The target is the bacterial SynChlorMet cassette protein ScmD.

Target sequence: MNRTDRPIANPIVVLREEFDDWAVLFNPDTAAAVGINPVGVAIWKRMDGKRSLKEIVLEIKTSFEDAPEAALEEITAFVDKLAEHGYVGYELKDDTDHRTI

Starting nanobody, numbered sequentially along the chain: QVQLVESGGGLVQPGGSLRLSCAASGFSFRYYSMNWVRQPPGKGLEWVSGISGSGRRTVYADSVEGRFTIIRDNDKKMVYLQMTSLKTEDTAVYYCAKDKGFFGPRRGADFDHEGQGTQVTVSS

Predicted starting complex, target first:
């Protein structure tokens, strides 16, 4: 995923924040689930198709005290992992309006 | 630059106790779930336990639940595994592992171990 791509959370996926310092992303169509931590939740809530990955990284770095030193790389890998399992899509930058959901 | 250094292993009789330590450096420790994993002789890696970045959520493999306790100290950048009621099947090299990214502690976590590990041998 490029830093200018605009990730979008899959609208079918449900976020449940019922646990202490972690949450669950749940796909009711497949019954698949994954646990994410509070930083993961903050990233998830910013994947609105309007923020670039670069913008998300900047917001996360200002929202958390000891932000990861390699935040762009780590957030990119996290979003790529979610996209690999169908939790995230994104628009391509050029003339092609294409999403992977 | 990520460094994880395990210590505290040894030879112990069944029913005994050990406390493993893991010193972490080279990353923003408090943001990551941490795990203990082990490799029994002649077998692949087996996930043992995980702990959230804050330390408030812990998860355990069924085989160790009730006997092992995972603890972290974010000020000292340390992870511990308090082991009690040890069994011969607990014999393994134990590794501390950083979770990949921003996932919570979970059974079957996807992880990298960076250290040499510490040998635990439970034998009569």

All structures and outcomes here are computed predictions, and none has been measured in an experiment.

The first variant makes two replacements in the binder, Ser52 to Asn and Phe102 to Leu. Ser52 only grazes target Asp21, while Phe102 sits against target Val39, Ile43, Glu74, Ile75 and Phe78 and shares a backbone hydrogen bond with Asn37. The pair is computed to be strongly unfavorable, so the starting design remains the baseline. No reliable binding mode emerges. Leucine may be too small for that largely hydrophobic site, though Asn52 could share the blame.

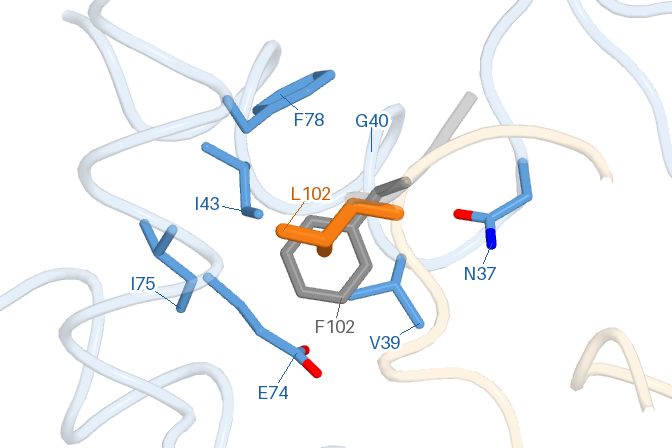
Phe102 to Leu, with the old side chain in gray, the new one in orange, and target residues including Val39, Ile43 and Phe78 in blue. The close-ups each come from a single predicted structure, whose polar contacts are dashed; the text counts only contacts that most of the models share.

Next come Tyr32 to Phe and Gly53 to Ala. Tyr32 leans on target Glu74 and hydrogen-bonds to it, and Gly53 has marginal contact with target Asp21. The computed effect is neutral, and neither replacement is kept. Phe32 still rests on Glu74 and Ala53 brushes target Asn37, which suggests that the tyrosine hydroxyl is dispensable.

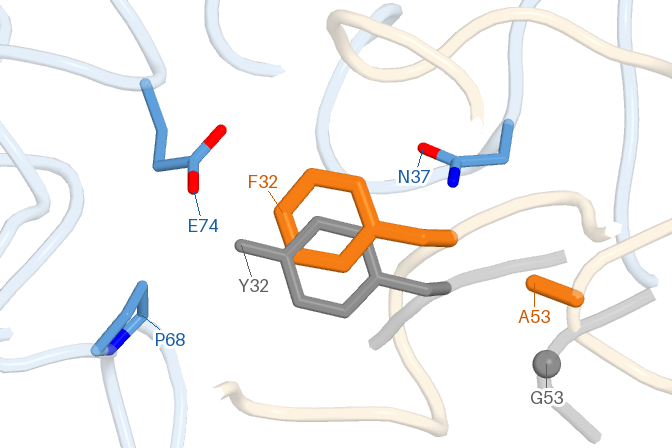
Tyr32 to Phe and Gly53 to Ala, with target Asn37, Pro68 and Glu74.

Gly53 to Arg is paired with Phe103 to His. The glycine lies near target Asp21, and the phenylalanine contacts target Val34, Ile36, Phe78, Lys81 and Leu82. This variant is computed to be highly unfavorable and is dropped. The binder cannot be placed with confidence, perhaps because histidine is too polar for that patch, or because arginine crowds the space around position 53.

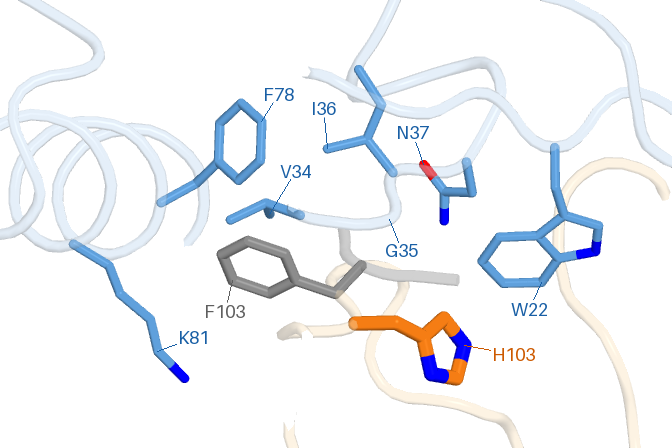
Phe103 to His, with target Val34, Ile36, Phe78 and Lys81.

Gly104 to Ala changes a binder residue whose backbone hydrogen-bonds to that of target Gly35. The replacement is computed to be favorable and enters the baseline. Ala104 keeps the bond and now also nestles against target Trp22 and Gly35. The added methyl group probably fills a small gap without disturbing the backbone pairing.

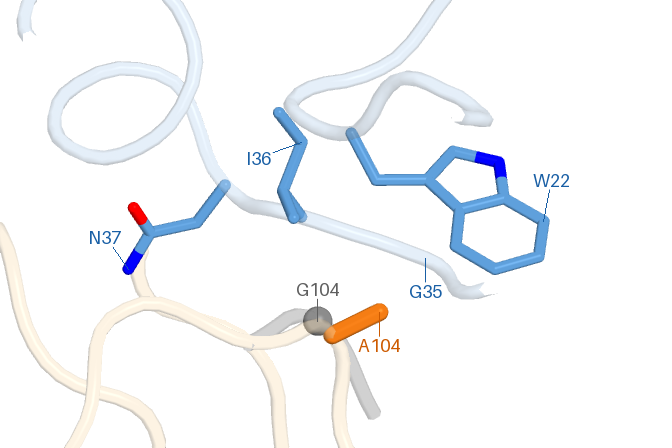
Gly104 to Ala, beside target Trp22, Gly35, Ile36 and Asn37.

Ser28 to Gly and Tyr31 to Trp are tried together. In the current baseline, Ser28 touches target Asp66 and hydrogen-bonds to the backbone of Asp66 and Ala67. Tyr31 lies against target Val39 and Phe64, with its backbone bonded to Asn37. The combination is computed to be favorable, and both are carried forward. Trp31 retains the tyrosine's contacts, extends to target Ile60, Asp66, Ala67 and Pro68, and hydrogen-bonds to the Glu65 backbone. Gly28 only skims Asp66 and Pro68. The broader indole ring plausibly outweighs the lost serine bonds, although the two effects are not separated.

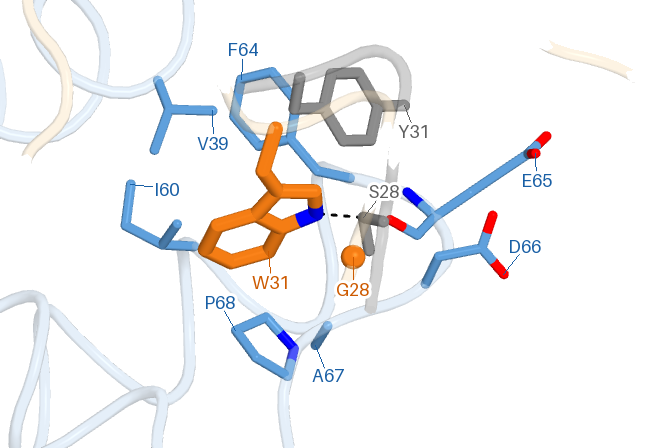
Tyr31 to Trp and Ser28 to Gly, with target Val39, Ile60 and the loop from Phe64 to Pro68.

The next variant carries Gly28 to Tyr and Gly53 to His. Gly28 hardly reaches target Asp66 and Pro68, and Gly53 hardly reaches target Asp21. It is computed to make essentially no difference, so both glycines stay. Tyr28 settles against Asp66 and Pro68, and His53 against target Asp21 and Pro38. However, binder Trp31 loses its Glu65 bond and Asp66 contact, and binder Ser54 stops resting on Asp21, so gains and losses may cancel.

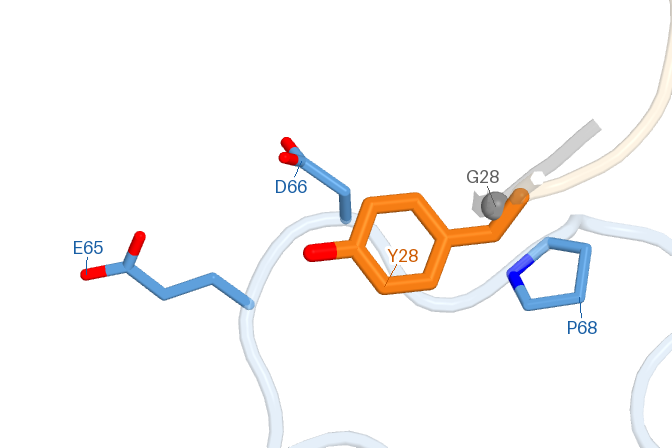
Gly28 to Tyr, next to target Glu65, Asp66 and Pro68.

Phe103 to Asn replaces a ring that currently contacts target Val34, Phe78 and Lys81. This is computed to be unfavorable, and the phenylalanine stays. Asn103 finds a hydrogen bond to the backbone of target Gly35 but gives up the ring's packing. A polar bond apparently does not repay the loss of hydrophobic coverage here.

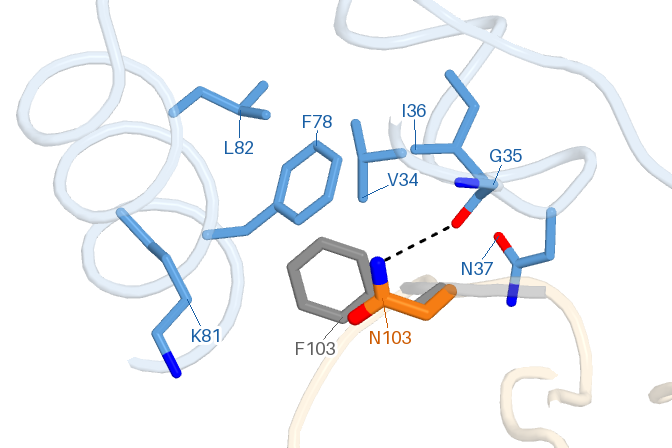
Phe103 to Asn, with target Val34, Gly35, Phe78 and Lys81.

Phe102 to Ala removes the ring lodged among target Val39, Ile43, Glu74, Ile75 and Phe78. The result is computed to be strongly unfavorable, leaving the baseline as it is. No dependable complex is predicted. Because this replacement comes alone, the loss can be assigned to position 102, whose ring likely anchors the binder between the target's helices.

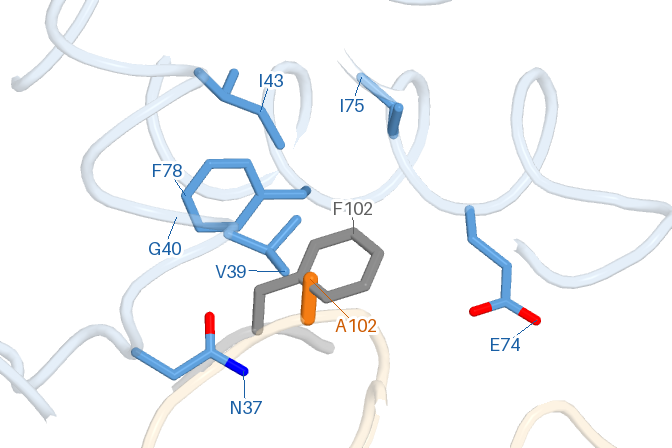
Phe102 to Ala, among target Val39, Ile43, Ile75 and Phe78.

Phe102 to Gly takes the whole side chain out of the same site, at the residue whose backbone pairs with target Asn37. It too is computed to be very unfavorable and is discarded. The binder's placement is again uncertain. Glycine can still form backbone hydrogen bonds, so that ability alone seems insufficient.

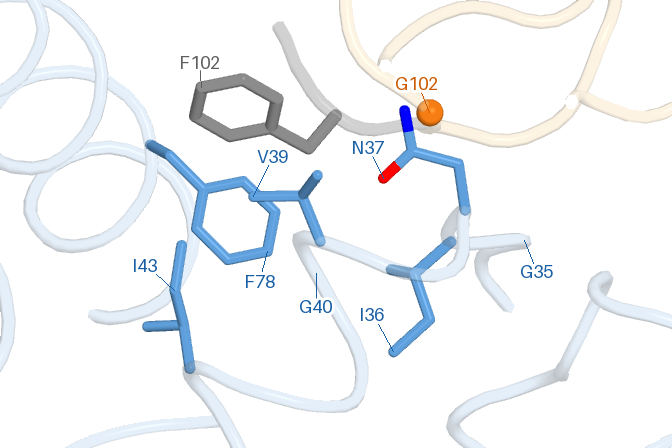
Phe102 to Gly, with target Asn37, Val39, Ile43 and Phe78.

Tyr32 to Phe returns, now with Arg57 to Thr. Tyr32 touches and hydrogen-bonds to target Glu74, while Arg57 forms a salt bridge with target Asp20 and lies against Trp22. This variant is computed to be strongly favorable and becomes the baseline. Phe32 keeps the Glu74 contact without the bond. Thr57 hydrogen-bonds to target Asp21 through both backbone and side chain, while binder Ser54 loses its packing there. A short hydroxyl side chain may suit this acidic loop better than a long, flexible arginine. The earlier neutral result with Phe32 points toward Thr57 as the cause, but neither is tested alone.

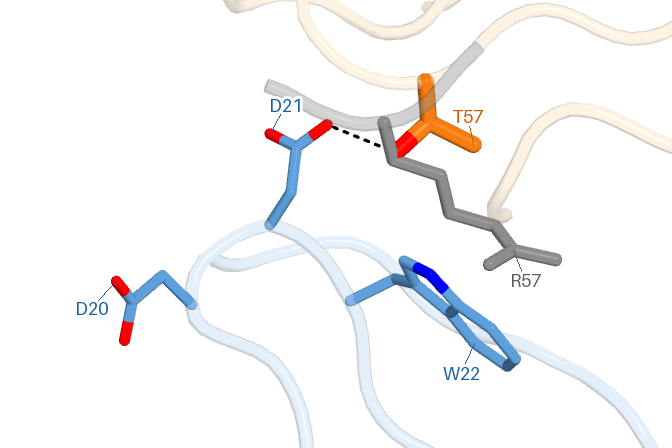
Arg57 to Thr, beside target Asp20, Asp21 and Trp22.

Gly28 to Glu comes with Phe102 to Ile. The glycine sits at the edge of the target's Asp66 loop, and the phenylalanine occupies the site lined by target Val39, Ile43, Ile75 and Phe78. Computed to be highly unfavorable, the pair is set aside. There is no trustworthy pose to inspect. A branched aliphatic group may be a poor substitute for the flat ring, and Glu28 could also be repelled by Asp66.

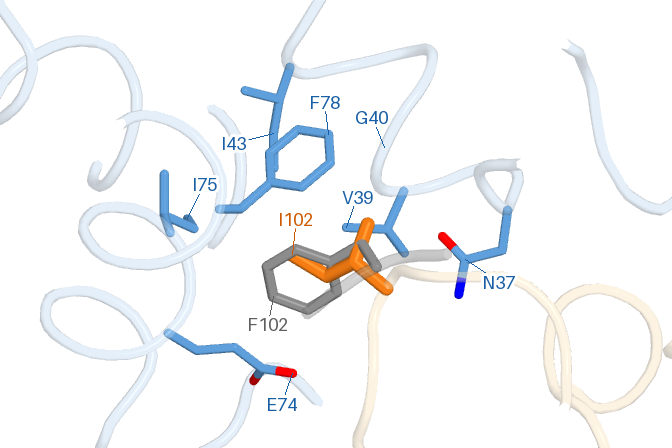
Phe102 to Ile, among target Val39, Ile43, Ile75 and Phe78.

Another variant combines Trp31 to Phe with Ser54 to Leu. Trp31 spans target Val39, Ile60, Phe64, Ala67 and Pro68 and bonds to Asn37 and the Glu65 backbone, while Ser54 hydrogen-bonds to target Asp21. The change is computed to be strongly unfavorable and is not adopted. Phe31 reaches only Val39 and Phe64. Leu54 lies against Asp21 and bonds to it through the binder backbone, while binder Thr57 trades its side-chain bond to Asp21 for one to target Trp22. Both the smaller ring and the disturbed polar network could contribute.

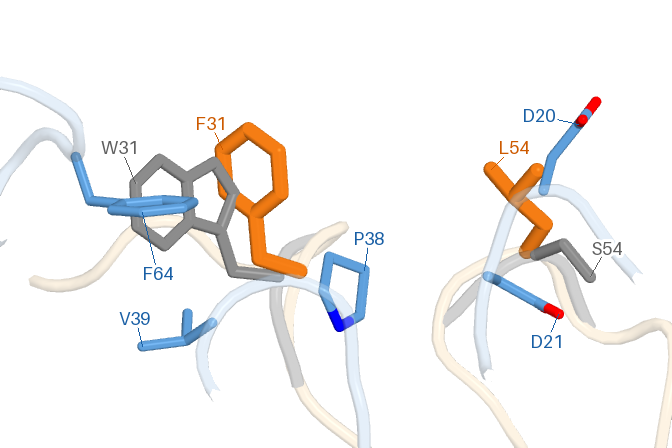
Trp31 to Phe and Ser54 to Leu, with the old binder laid onto the new pose, near target Asp21, Val39 and Phe64.

Trp31 to Met is then paired with Ala104 to Phe. Trp31 has the contacts just described, and Ala104 fits against target Trp22 and Gly35. Together they are computed to be very unfavorable, so the baseline stands. Met31 keeps the backbone bond to target Asn37 but otherwise touches only Phe64 and Ala67, whereas Phe104 preserves the alanine's contacts. Binder Phe103 gains target Leu82, and binder Lys98 loses its salt bridge to target Glu74. Reduced coverage at position 31 is a likely cause, though bulk at 104 may also shift the binder's loop.

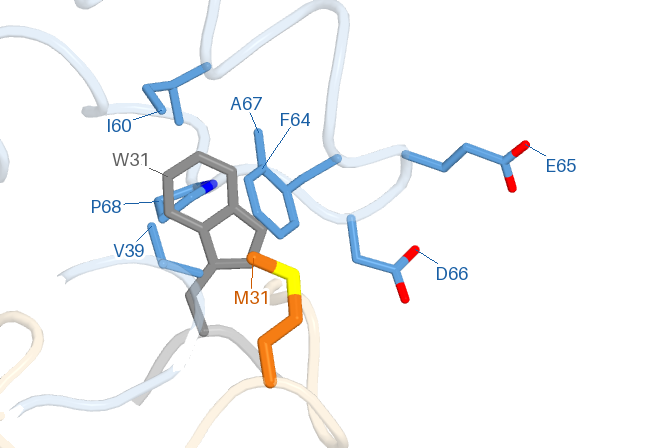
Trp31 to Met, with target Val39, Ile60, Phe64 and Ala67.

Ser52 to Glu alters a binder residue that now hydrogen-bonds to target Asp21. The replacement is computed to be unfavorable, and serine is retained. Glu52 lies against target Asn37 and Pro38 instead, and binder Ser54 and Thr57 also lose their side-chain bonds to Asp21. Elsewhere, binder Trp31 and Arg56 pick up target Lys61 and Asp20 respectively, and binder Asp112 comes close to the similarly charged target Glu74. Putting a carboxylate beside Asp21 probably breaks up the hydroxyl cluster around it.

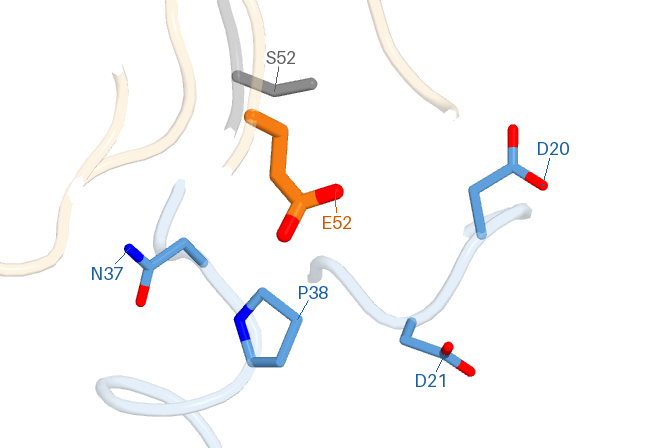
Ser52 to Glu, with target Asp20, Asp21, Asn37 and Pro38.

Gly28 to His and Gly101 to Ser change two lightly engaged residues, the first near target Asp66 and Pro68 and the second near target Phe78. The outcome is computed to be strongly unfavorable, and neither is kept. His28 contacts target Asp66, Ala67 and Pro68 and hydrogen-bonds to that loop's backbone, while Ser101 just brushes target Asn37. Binder Phe103 gains target Leu82, and Trp31 loses its bond to target Glu65. These contacts do not readily explain so large a drop, although position 101 may need a backbone shape that favors glycine.

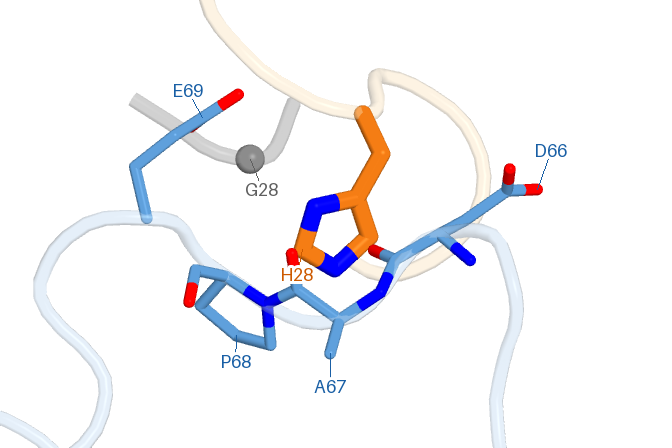
Gly28 to His, beside target Asp66, Ala67, Pro68 and Glu69.

Arg56 to His is combined with Phe103 to Tyr. Arg56 makes only glancing contact with target Asp20 and Asp21, while Phe103 covers target Val34, Ile36, Phe78 and Lys81. This variant is computed to be about neutral, and the baseline is unchanged. His56 remains peripheral near Asp21, and Tyr103 holds on to Val34 and Phe78. An aromatic ring of this shape seems to preserve the packing that matters most.

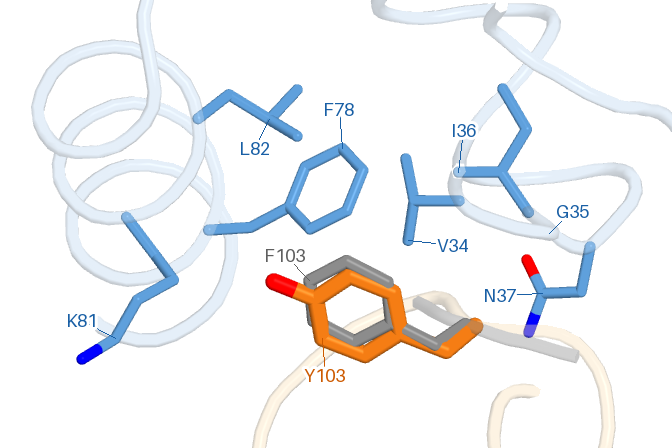
Phe103 to Tyr, with target Val34, Ile36, Phe78 and Lys81.

Phe102 to Gly is repeated on the present baseline, where the ring still meets target Val39, Ile43, Glu74, Ile75 and Phe78. Once more it is computed to be strongly unfavorable and is rejected. No credible binding mode results, suggesting that the gain from Phe32 and Thr57 cannot make up for this ring.

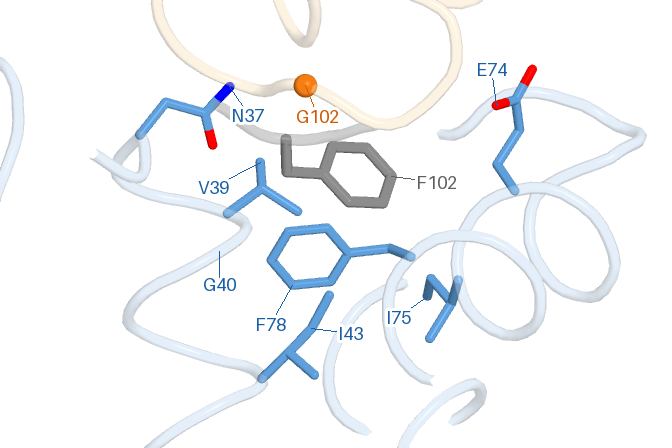
Phe102 to Gly, with the variant laid onto the earlier design's pose, among target Val39, Ile43, Ile75 and Phe78.

Phe32 to Met exchanges the ring resting on target Glu74 for a flexible chain. That is computed to be unfavorable, so Phe32 stays. Met32 scarcely reaches Glu74. Tyrosine and phenylalanine both maintain this contact, so a flat, rigid surface is probably what counts here.

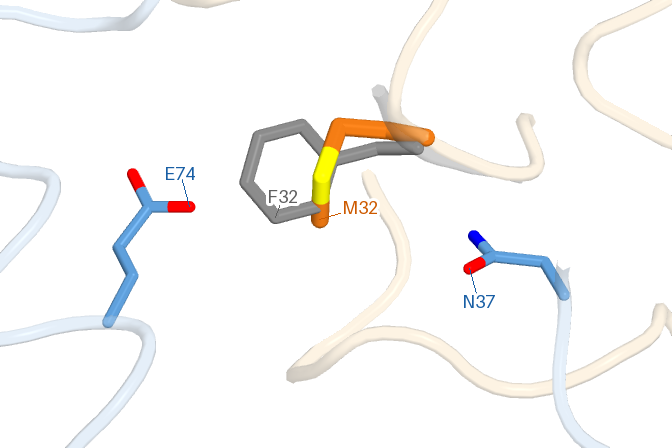
Phe32 to Met, near target Asn37 and Glu74.

The best design overall carries Ser28 to Gly, Tyr31 to Trp, Tyr32 to Phe, Arg57 to Thr and Gly104 to Ala. It is computed to be far more favorable than the start, with a confidently predicted interface.

Final sequence: QVQLVESGGGLVQPGGSLRLSCAASGFGFRWFSMNWVRQPPGKGLEWVSGISGSGRTTVYADSVEGRFTIIRDNDKKMVYLQMTSLKTEDTAVYYCAKDKGFFAPRRGADFDHEGQGTQVTVSS

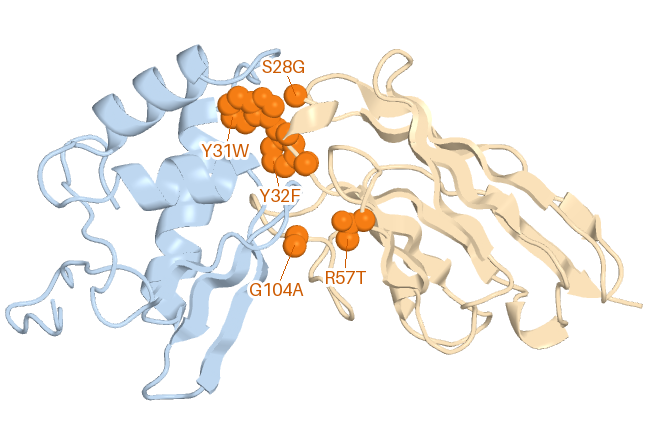
The whole final complex, with the target in pale blue, the binder in pale orange, and side chains that differ from the start as orange spheres.

Against ScmD, the predictions favor a binder built around aromatic packing. Binder Phe102 is the clearest requirement, sitting among target Val39, Ile43, Ile75 and Phe78, and every variant that replaces it loses a reliable pose. Position 103 prefers a ring against target Val34 and Phe78, with tyrosine apparently tolerated. The best variants have tryptophan at 31, reaching target Ile60 and the loop from Phe64 to Pro68, and an aromatic residue at 32 against target Glu74. At 104, alanine is preferred to glycine beside target Trp22.

On the polar side, the predictions favor short hydroxyl side chains at binder positions 52, 54 and 57, gathered around target Asp21. The final model also pairs the backbones of binder residues 102 and 104 with target Asn37 and Gly35, bridges binder Lys98 to target Glu74, and bonds the backbone of binder Lys100 to target Lys81.

For predicted binding, the things to avoid are removing or shrinking those rings, putting a small polar residue at 103, and placing an acid at 52. Larger side chains at binder positions 28 and 53 bring no computed benefit in the combinations tried, even when they add contacts.